A minibinder against PTS sugar transporter subunit IIA from Devosia

The target is PTS sugar transporter subunit IIA from Devosia, possibly a single domain of it.

Target sequence: MNITDLIGPADVYLNVELGNKKEVLRFLSDRVSEKCRSQSSECRNALAAREKLGSTAIGAGIAFPHAQLDGLDRALAIFVRPAHPVPYAAADEGPVDLILMLLSPSGATREHLDGLSSFARALRSQGVVQKLREAQTEDDVIAALQDRT

Starting binder sequence: MEKEFKEKIKELIKKYLPKYKEYIEEISEIIFAFFMIAGLYYSGKSEKEGVKKAILNFLKEILGSYYDPEEAAKLAKKIIKELQ

Structure prediction before any mutation:
Amino acid sequence: MNITDLIGPADVYLNVELGNKKEVLRFLSDRVSEKCRSQSSECRNALAAREKLGSTAIGAGIAFPHAQLDGLDRALAIFVRPAHPVPYAAADEGPVDLILMLLSPSGATREHLDGLSSFARALRSQGVVQKLREAQTEDDVIAALQDRT
Amino acid sequence: MEKEFKEKIKELIKKYLPKYKEYIEEISEIIFAFFMIAGLYYSGKSEKEGVKKAILNFLKEILGSYYDPEEAAKLAKKIIKELQ
Repeated sequence: MNITDLIGPADVYLNVELGNKKEVLRFLSDRVSEKCRSQSSECRNALAAREKLGSTAIGAGIAFPHAQLDGLDRALAIFVRPAHPVPYAAADEGPVDLILMLLSPSGATREHLDGLSSFARALRSQGVVQKLREAQTEDDVIAALQDRT
Repeated sequence: MEKEFKEKIKELIKKYLPKYKEYIEEISEIIFAFFMIAGLYYSGKSEKEGVKKAILNFLKEILGSYYDPEEAAKLAKKIIKELQ
């Protein structure tokens, strides 16, 4: 699975004003409903249900919200860099400034894990993370996520 | 060394998560990436516990599809303990 199959420049949102995790999840779900005709409330509920198991903040200012959702034909992703770091994790893991969401069709376990592993591999590269933080355009973000070296 | 650490993760998945054997490559990459992001990569001082918590939460998620939530948490803690 190529990252460009999951995310393009239209799925990148830079300098978004977001105050907390609840606002992040609402923003993400509203954007999903614009892209795949899903109901925003169903997406928001699925993302929130995942967060209840434990925050998807993974350290280093990165949050990785994800869920499986009925009605999707394929996995999709959204990248958000808030205008200001967001208080996200209940355990005070530090504020989040990089948000990468993954949604997959319900029951598509292989597709879901493939997407998660692809993005996790990209995010473990300090060079990629630095480029994501320094990105000026949506295309800069996509180029950083396509790091093949 | 990086390759050997990944192989240890796969070994633990085989041992404790036999229902996920089909997804061993994907799960091992996710766990390894979490360690790299905040643990091994940053030398994990104050964030070291956050990395362990993130891995625990991820494992609880994927195991909760197939195991009772308390069993899933216990298995996740065992895997994390053996990776230290």

All structures and outcomes here are computed predictions, with no binding measurements behind them.

The first variant puts leucine in place of Glu61, in the binder's third helix. The glutamate rests against the target's Arg50, Leu53 and His66, forming a salt bridge with the arginine and a hydrogen bond with the histidine. Computed binding goes down. Leucine still touches Arg50 and His66 but can form neither bond, and the binder's Lys60 loses its hydrogen bond to the backbone of target Leu53. Fresh contacts around target Gly59 and Glu93 do not make up for this, which suggests that the site wants a polar, acidic partner.

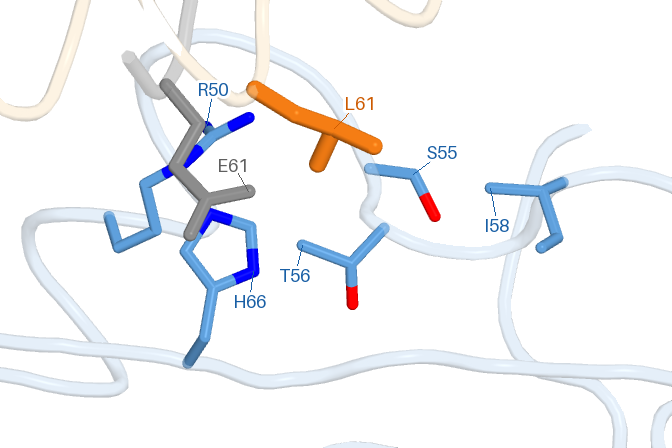
Leucine (orange) in place of Glu61 (gray) near target Arg50, Ser55, Ile58 and His66 (blue), with the old binder laid onto the new pose. Only one of the repeated predictions is pictured each time, with dashes for its possible hydrogen bonds; the text follows the consensus of the predictions, so the two can differ.

The next variant has alanine in place of Phe34 and arginine in place of Tyr66. Phe34, in the binder's second helix, lies against target Ile58, while Tyr66, in the third, only grazes target Thr109. This is a much poorer predicted binder, and no reliable pose emerges. Losing a hydrophobic contact with Ile58 could be responsible, as could adding a positive charge near target Arg110, but the two mutations cannot be judged separately.

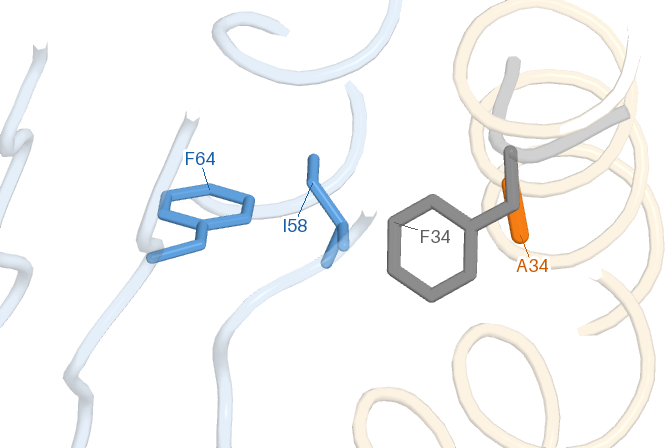
Alanine in place of Phe34 near target Ile58 and Phe64, with the variant laid onto the earlier design's pose.

Asparagine then goes in place of Phe32, a second-helix residue whose ring leans on target Arg124. The predicted effect is about neutral, and the starting design remains the running best. Asparagine hardly reaches Arg124, while the binder's Tyr41 picks up a contact with target Gly59. The ring seems dispensable, perhaps because neighboring binder residues also cover that arginine.

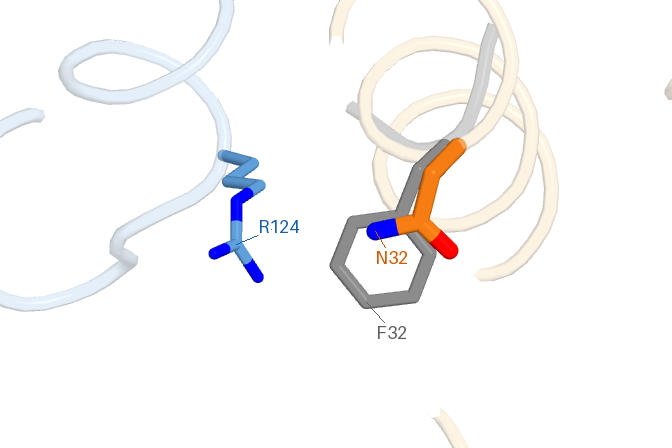
Asparagine in place of Phe32 beside target Arg124.

Another variant carries lysine in place of Tyr23. This tyrosine sits in the loop before the binder's second helix and lies across Thr109, Arg110 and Leu113 of a target helix. The mutation is predicted to be very harmful, leaving no dependable model of the complex. A broad aromatic ring can cover both the leucine and the aliphatic stem of the arginine. Lysine offers less surface and would bring like charges together, so both effects probably count against it.

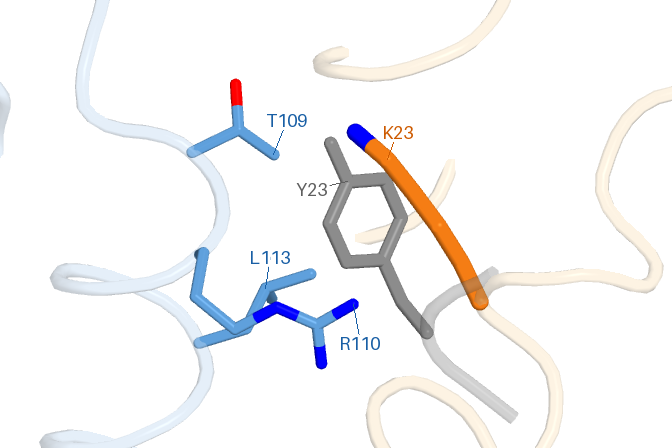
Lysine in place of Tyr23 near target Thr109, Arg110 and Leu113, with the variant laid onto the earlier design's pose.

Phenylalanine is tried in place of Leu56, a residue in the binder's third helix with no stable contact to the target. Computed binding goes up, and this variant becomes the running best. The phenylalanine does not engage the target either, so the contacts offer no explanation. The larger side chain may improve packing within the binder and steady the helix bearing Asn57 and Glu61.

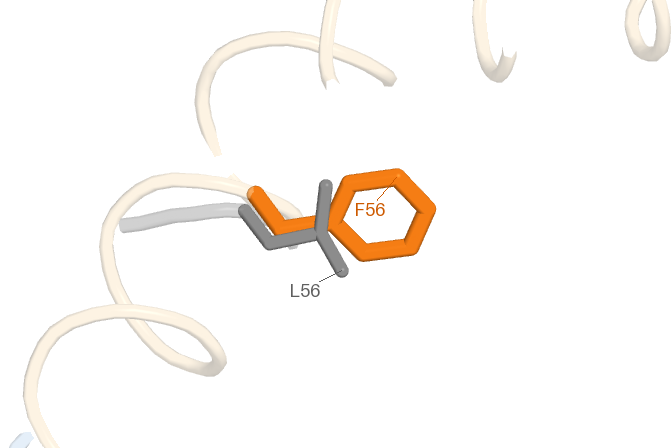
Phenylalanine in place of Leu56, with no target residue close enough to be drawn.

With Phe56 carried forward, valine goes in place of the binder's Asn57, which touches target Gly54 and hydrogen-bonds to the backbone of target Ser55. The result is inferior by the score. Valine keeps the Gly54 contact, but its side chain cannot form a hydrogen bond. The exposed backbone of this target loop apparently suits a small polar partner.

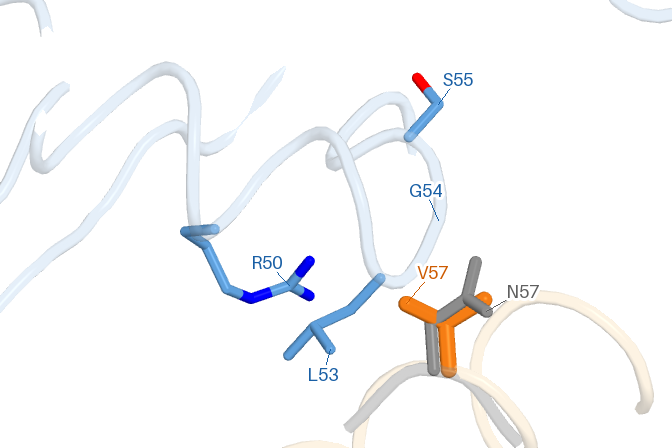
Valine in place of Asn57 near target Arg50, Leu53, Gly54 and Ser55.

The following variant has serine in place of Ile37, which reaches from the binder's second helix to the target's Ile58, Leu123 and Arg124. It is a poorer predicted binder than the running best. Serine forms a hydrogen bond to the backbone of Ile58 but gives up the isoleucine's packing, and farther away the salt bridge between binder Glu22 and target Arg110 disappears. A small hydroxyl side chain is probably a poor trade for filling this largely hydrophobic spot.

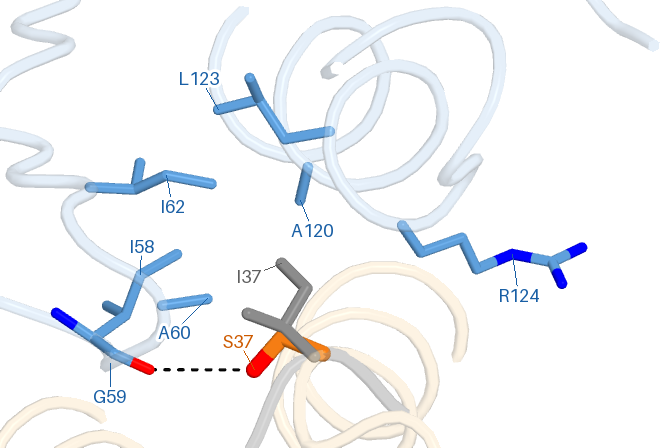
Serine in place of Ile37 among target residues including Ile58, Leu123 and Arg124.

Next comes glutamine in place of the binder's Phe58, a third-helix residue that only brushes target Arg50, Leu113 and Leu116. The predicted effect is strongly negative. Glutamine makes similarly faint contacts, with Arg50, His66 and Leu116, and the contact with target Gly59 passes from the binder's Tyr42 to its Tyr41. Such small shifts do not account for so large a drop. The ring may support the binder's own core beneath the interface, a job for which a polar amide is ill suited.

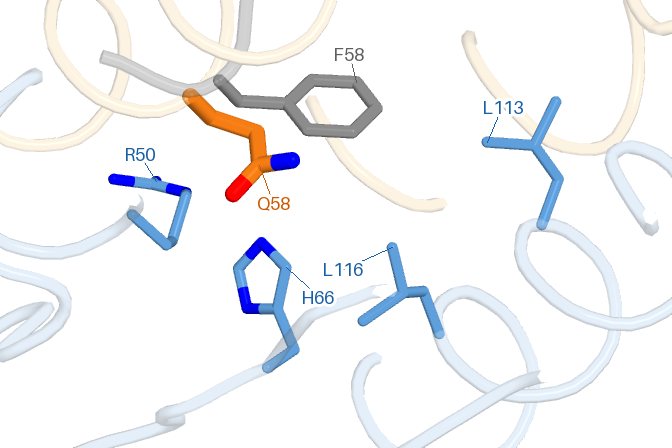
Glutamine in place of Phe58 near target Arg50, His66, Leu113 and Leu116.

Leucine is now tried in place of the binder's Ile37, the residue that spans target Ile58, Leu123 and Arg124. Computed binding goes down. Leucine retains Ile58 and reaches target Ile62, but loses Leu123 and Arg124. It is as large and about as hydrophobic as isoleucine, so shape appears to matter here. Neither serine nor leucine links the target's loop to its helix as isoleucine does.

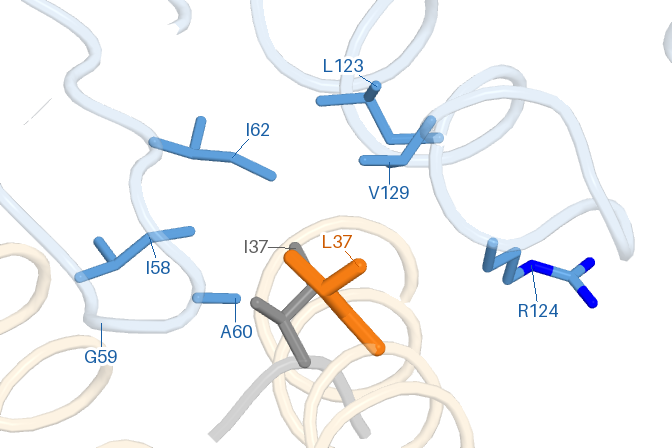
Leucine in place of Ile37 among target residues including Ile58, Ile62, Leu123 and Arg124.

In the binder's fourth helix, phenylalanine goes in place of Ile79, which has no lasting contact with the target. The variant is superior by the score and takes over as the running best, with both Phe56 and Phe79. The new ring also stays clear of the target. Any benefit is presumably indirect, perhaps through tighter packing among the binder's helices.

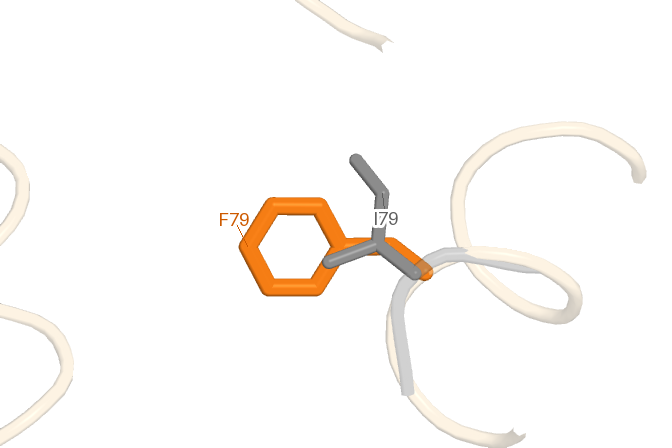
Phenylalanine in place of Ile79, with no target residue close enough to be drawn.

Glycine in place of Ser43 alters the loop after the binder's second helix, where the serine makes no steady contact with the target. The mutation is predicted to be harmless but brings no clear gain, and it is not kept. Glycine makes no contact either, and the loop seems to tolerate the added flexibility.

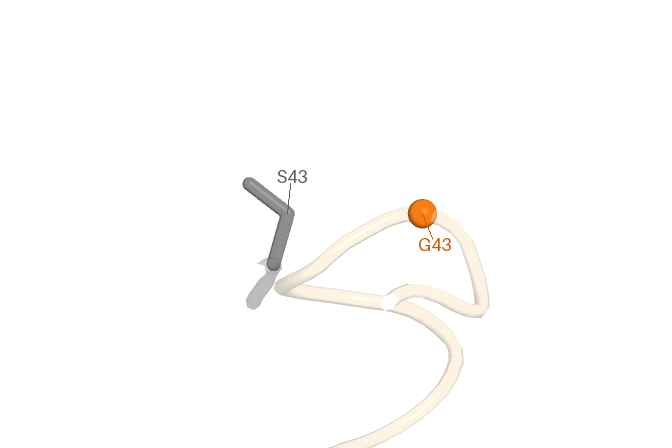
Glycine in place of Ser43, with the old binder laid onto the new pose and no target residue close enough to be drawn.

Two mutations come together in the binder's third helix: alanine in place of Val51 and asparagine in place of Ser65. Neither original residue holds a contact with the target. This is a better predicted binder, and both mutations join the running best. The new residues also stay off the target, and the only change noted is that binder Glu26 stops pressing against target Asp114. Easing that like-charge contact might help, as might alanine's preference for helices, but neither mutation can be credited alone.

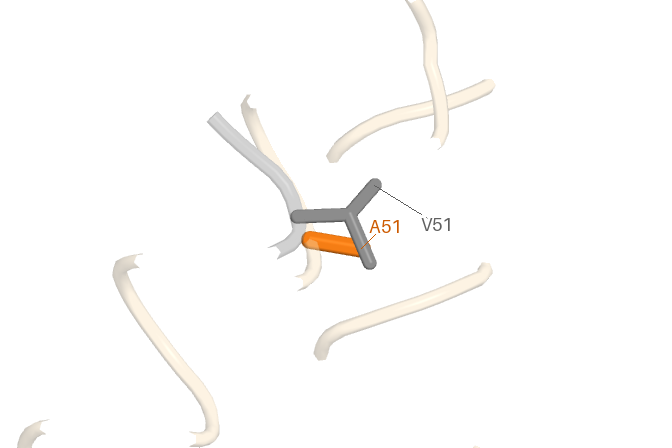
Alanine in place of Val51, with no target residue close enough to be drawn.

Valine then goes in place of the binder's Ile55, another third-helix residue without a stable target contact. Computed binding stays about level, so the running best keeps isoleucine. Valine likewise stays off the target, and the binder appears to absorb the loss of a methylene group.

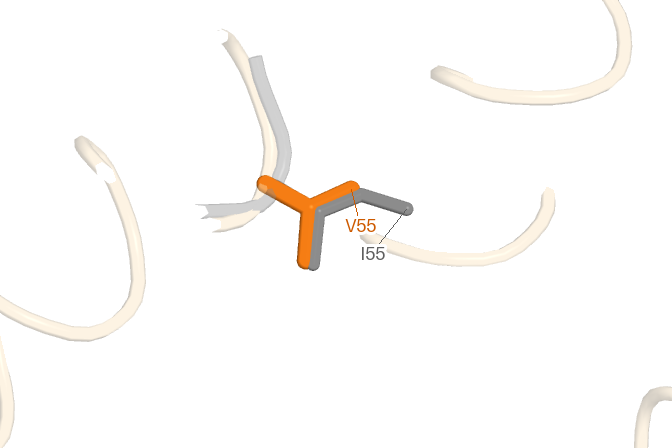
Valine in place of Ile55, with no target residue close enough to be drawn.

Glycine in place of Ser43 is tried again, now alongside Ala51 and Asn65, with the binder's loop serine still making no steady target contact. The predicted effect is again negligible, and serine stays. Glycine gains no contact, and although binder Ile37 slips off target Ile58 in this model, that shift carries no evident cost.

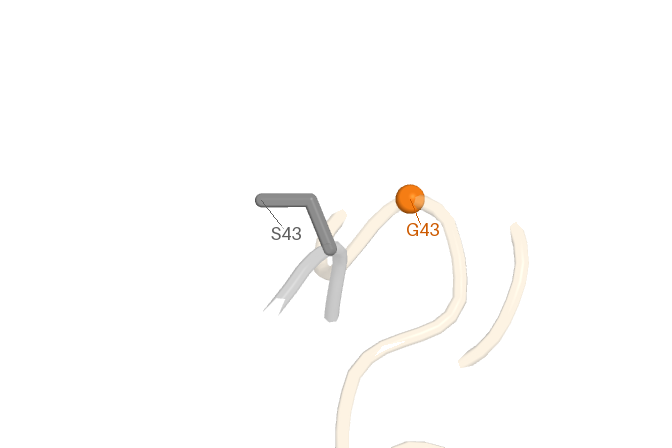
Glycine in place of Ser43, with no target residue near enough to appear.

A further variant combines lysine in place of Tyr23 with isoleucine in place of Glu61. The binder's tyrosine covers target Thr109, Arg110 and Leu113, while its glutamate touches target Leu53 and bonds to Arg50 and His66. The pair is far inferior by the score, and the binder cannot be placed with confidence. Lys23 alone did comparable damage earlier and may be enough to explain this. Isoleucine, like leucine, cannot make the glutamate's polar bonds, but its share of the loss is unknown.

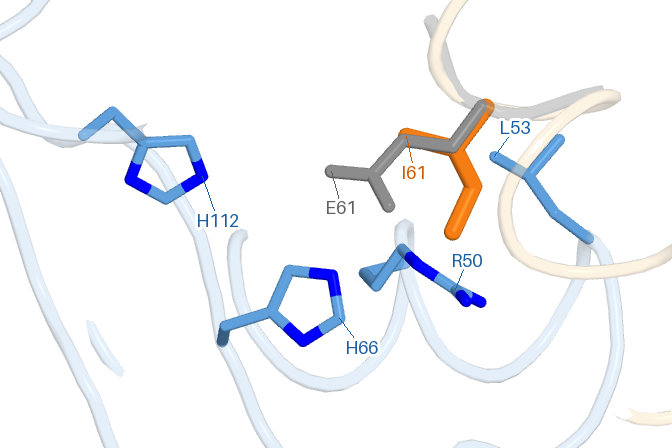
Isoleucine in place of Glu61 near target Arg50, Leu53, His66 and His112, with the variant laid onto the earlier design's pose.

At the end of the binder's second helix, phenylalanine goes in place of Tyr41, which in the running best lies against target Ala60 and Val129. Computed binding hardly moves, and the mutation is not carried forward. Phenylalanine keeps the Ala60 contact and loses Val129, suggesting that the hydroxyl adds little here.

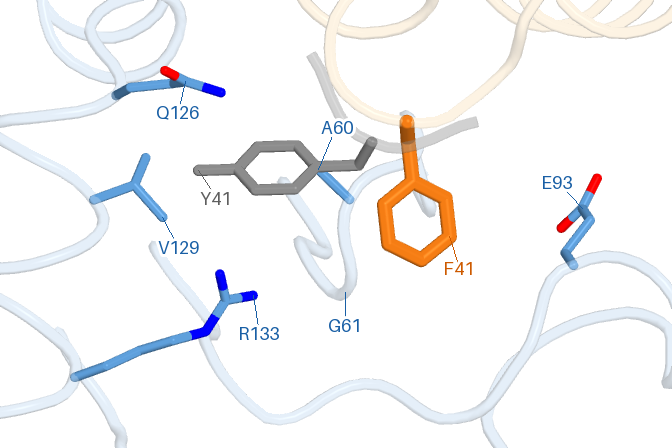
Phenylalanine in place of Tyr41 near target residues including Ala60, Gln126 and Val129.

Phenylalanine is also tried in place of Tyr42, the adjoining binder loop residue, which rests on target Gly59. The two designs are about equal by the score, and the tyrosine stays. The new ring sits on Gly59 just as the old one does, so this hydroxyl too seems unnecessary. Elsewhere, binder Tyr41 takes over from Leu40 in touching target Gln126, and binder Glu26 again meets target Asp114.

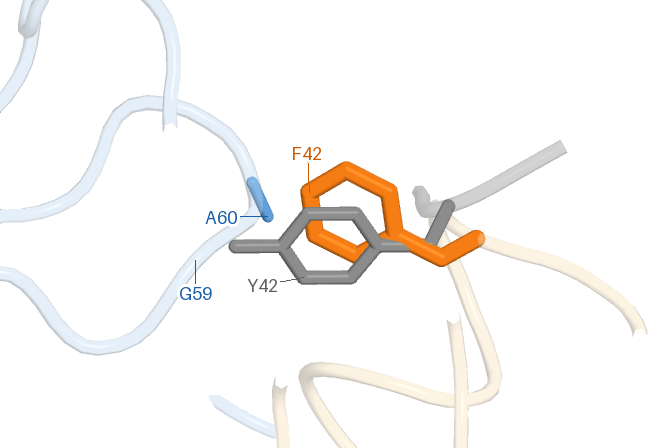
Phenylalanine in place of Tyr42 beside target Gly59 and Ala60.

The best design overall carries Ala51, Phe56, Asn65 and Phe79. It is a far better predicted binder than the starting design, and its interface is modelled with confidence, although none of these mutated residues makes a steady contact with the target.

Final binder sequence: MEKEFKEKIKELIKKYLPKYKEYIEEISEIIFAFFMIAGLYYSGKSEKEGAKKAIFNFLKEILGNYYDPEEAAKLAKKFIKELQ

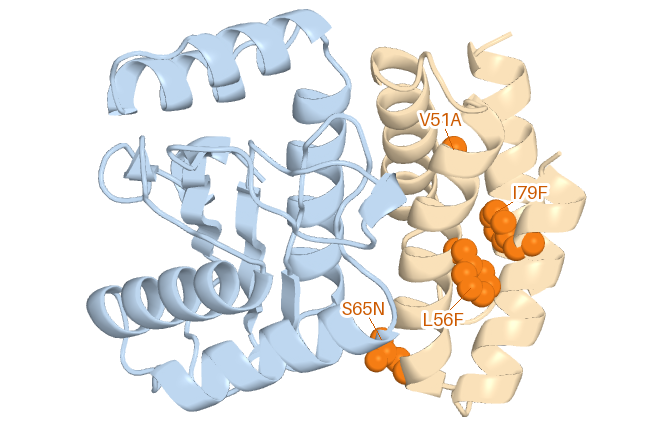
The final complex, with the target in pale blue, the binder in pale orange and the side chains that differ from the start as orange spheres.

For this target, the predictions favor a binder with a hydrophobic center and polar partners around it. At the center, binder Ile37 fits between target Ile58, Leu123 and Arg124 better than serine or leucine does. Beside it, Phe34 lies on target Ile58 and Phe64, though it was never changed alone. The preferred residues elsewhere are an aromatic Tyr23 over target Thr109, Arg110 and Leu113, an acidic Glu61 facing target Arg50 and His66, and a hydrogen-bonding Asn57 at the backbone of target Ser55. The final model also pairs binder Glu22 and Glu26 with target Arg110, binder Glu29 with target Arg121 and Arg124, and binder Lys53 with target Glu93, but no variant tests those positions.

The predictions argue against lysine at binder position 23, against hydrophobic replacements for the polar residues at 57 and 61, and against glutamine for Phe58, however lightly that ring touches the target. They leave room for change at binder positions 32, 43 and 55, and accept either tyrosine or phenylalanine at 41 and 42. On the whole, they favor preserving the contact residues and seeking gains in the supporting helices, as with phenylalanine at 56 and 79.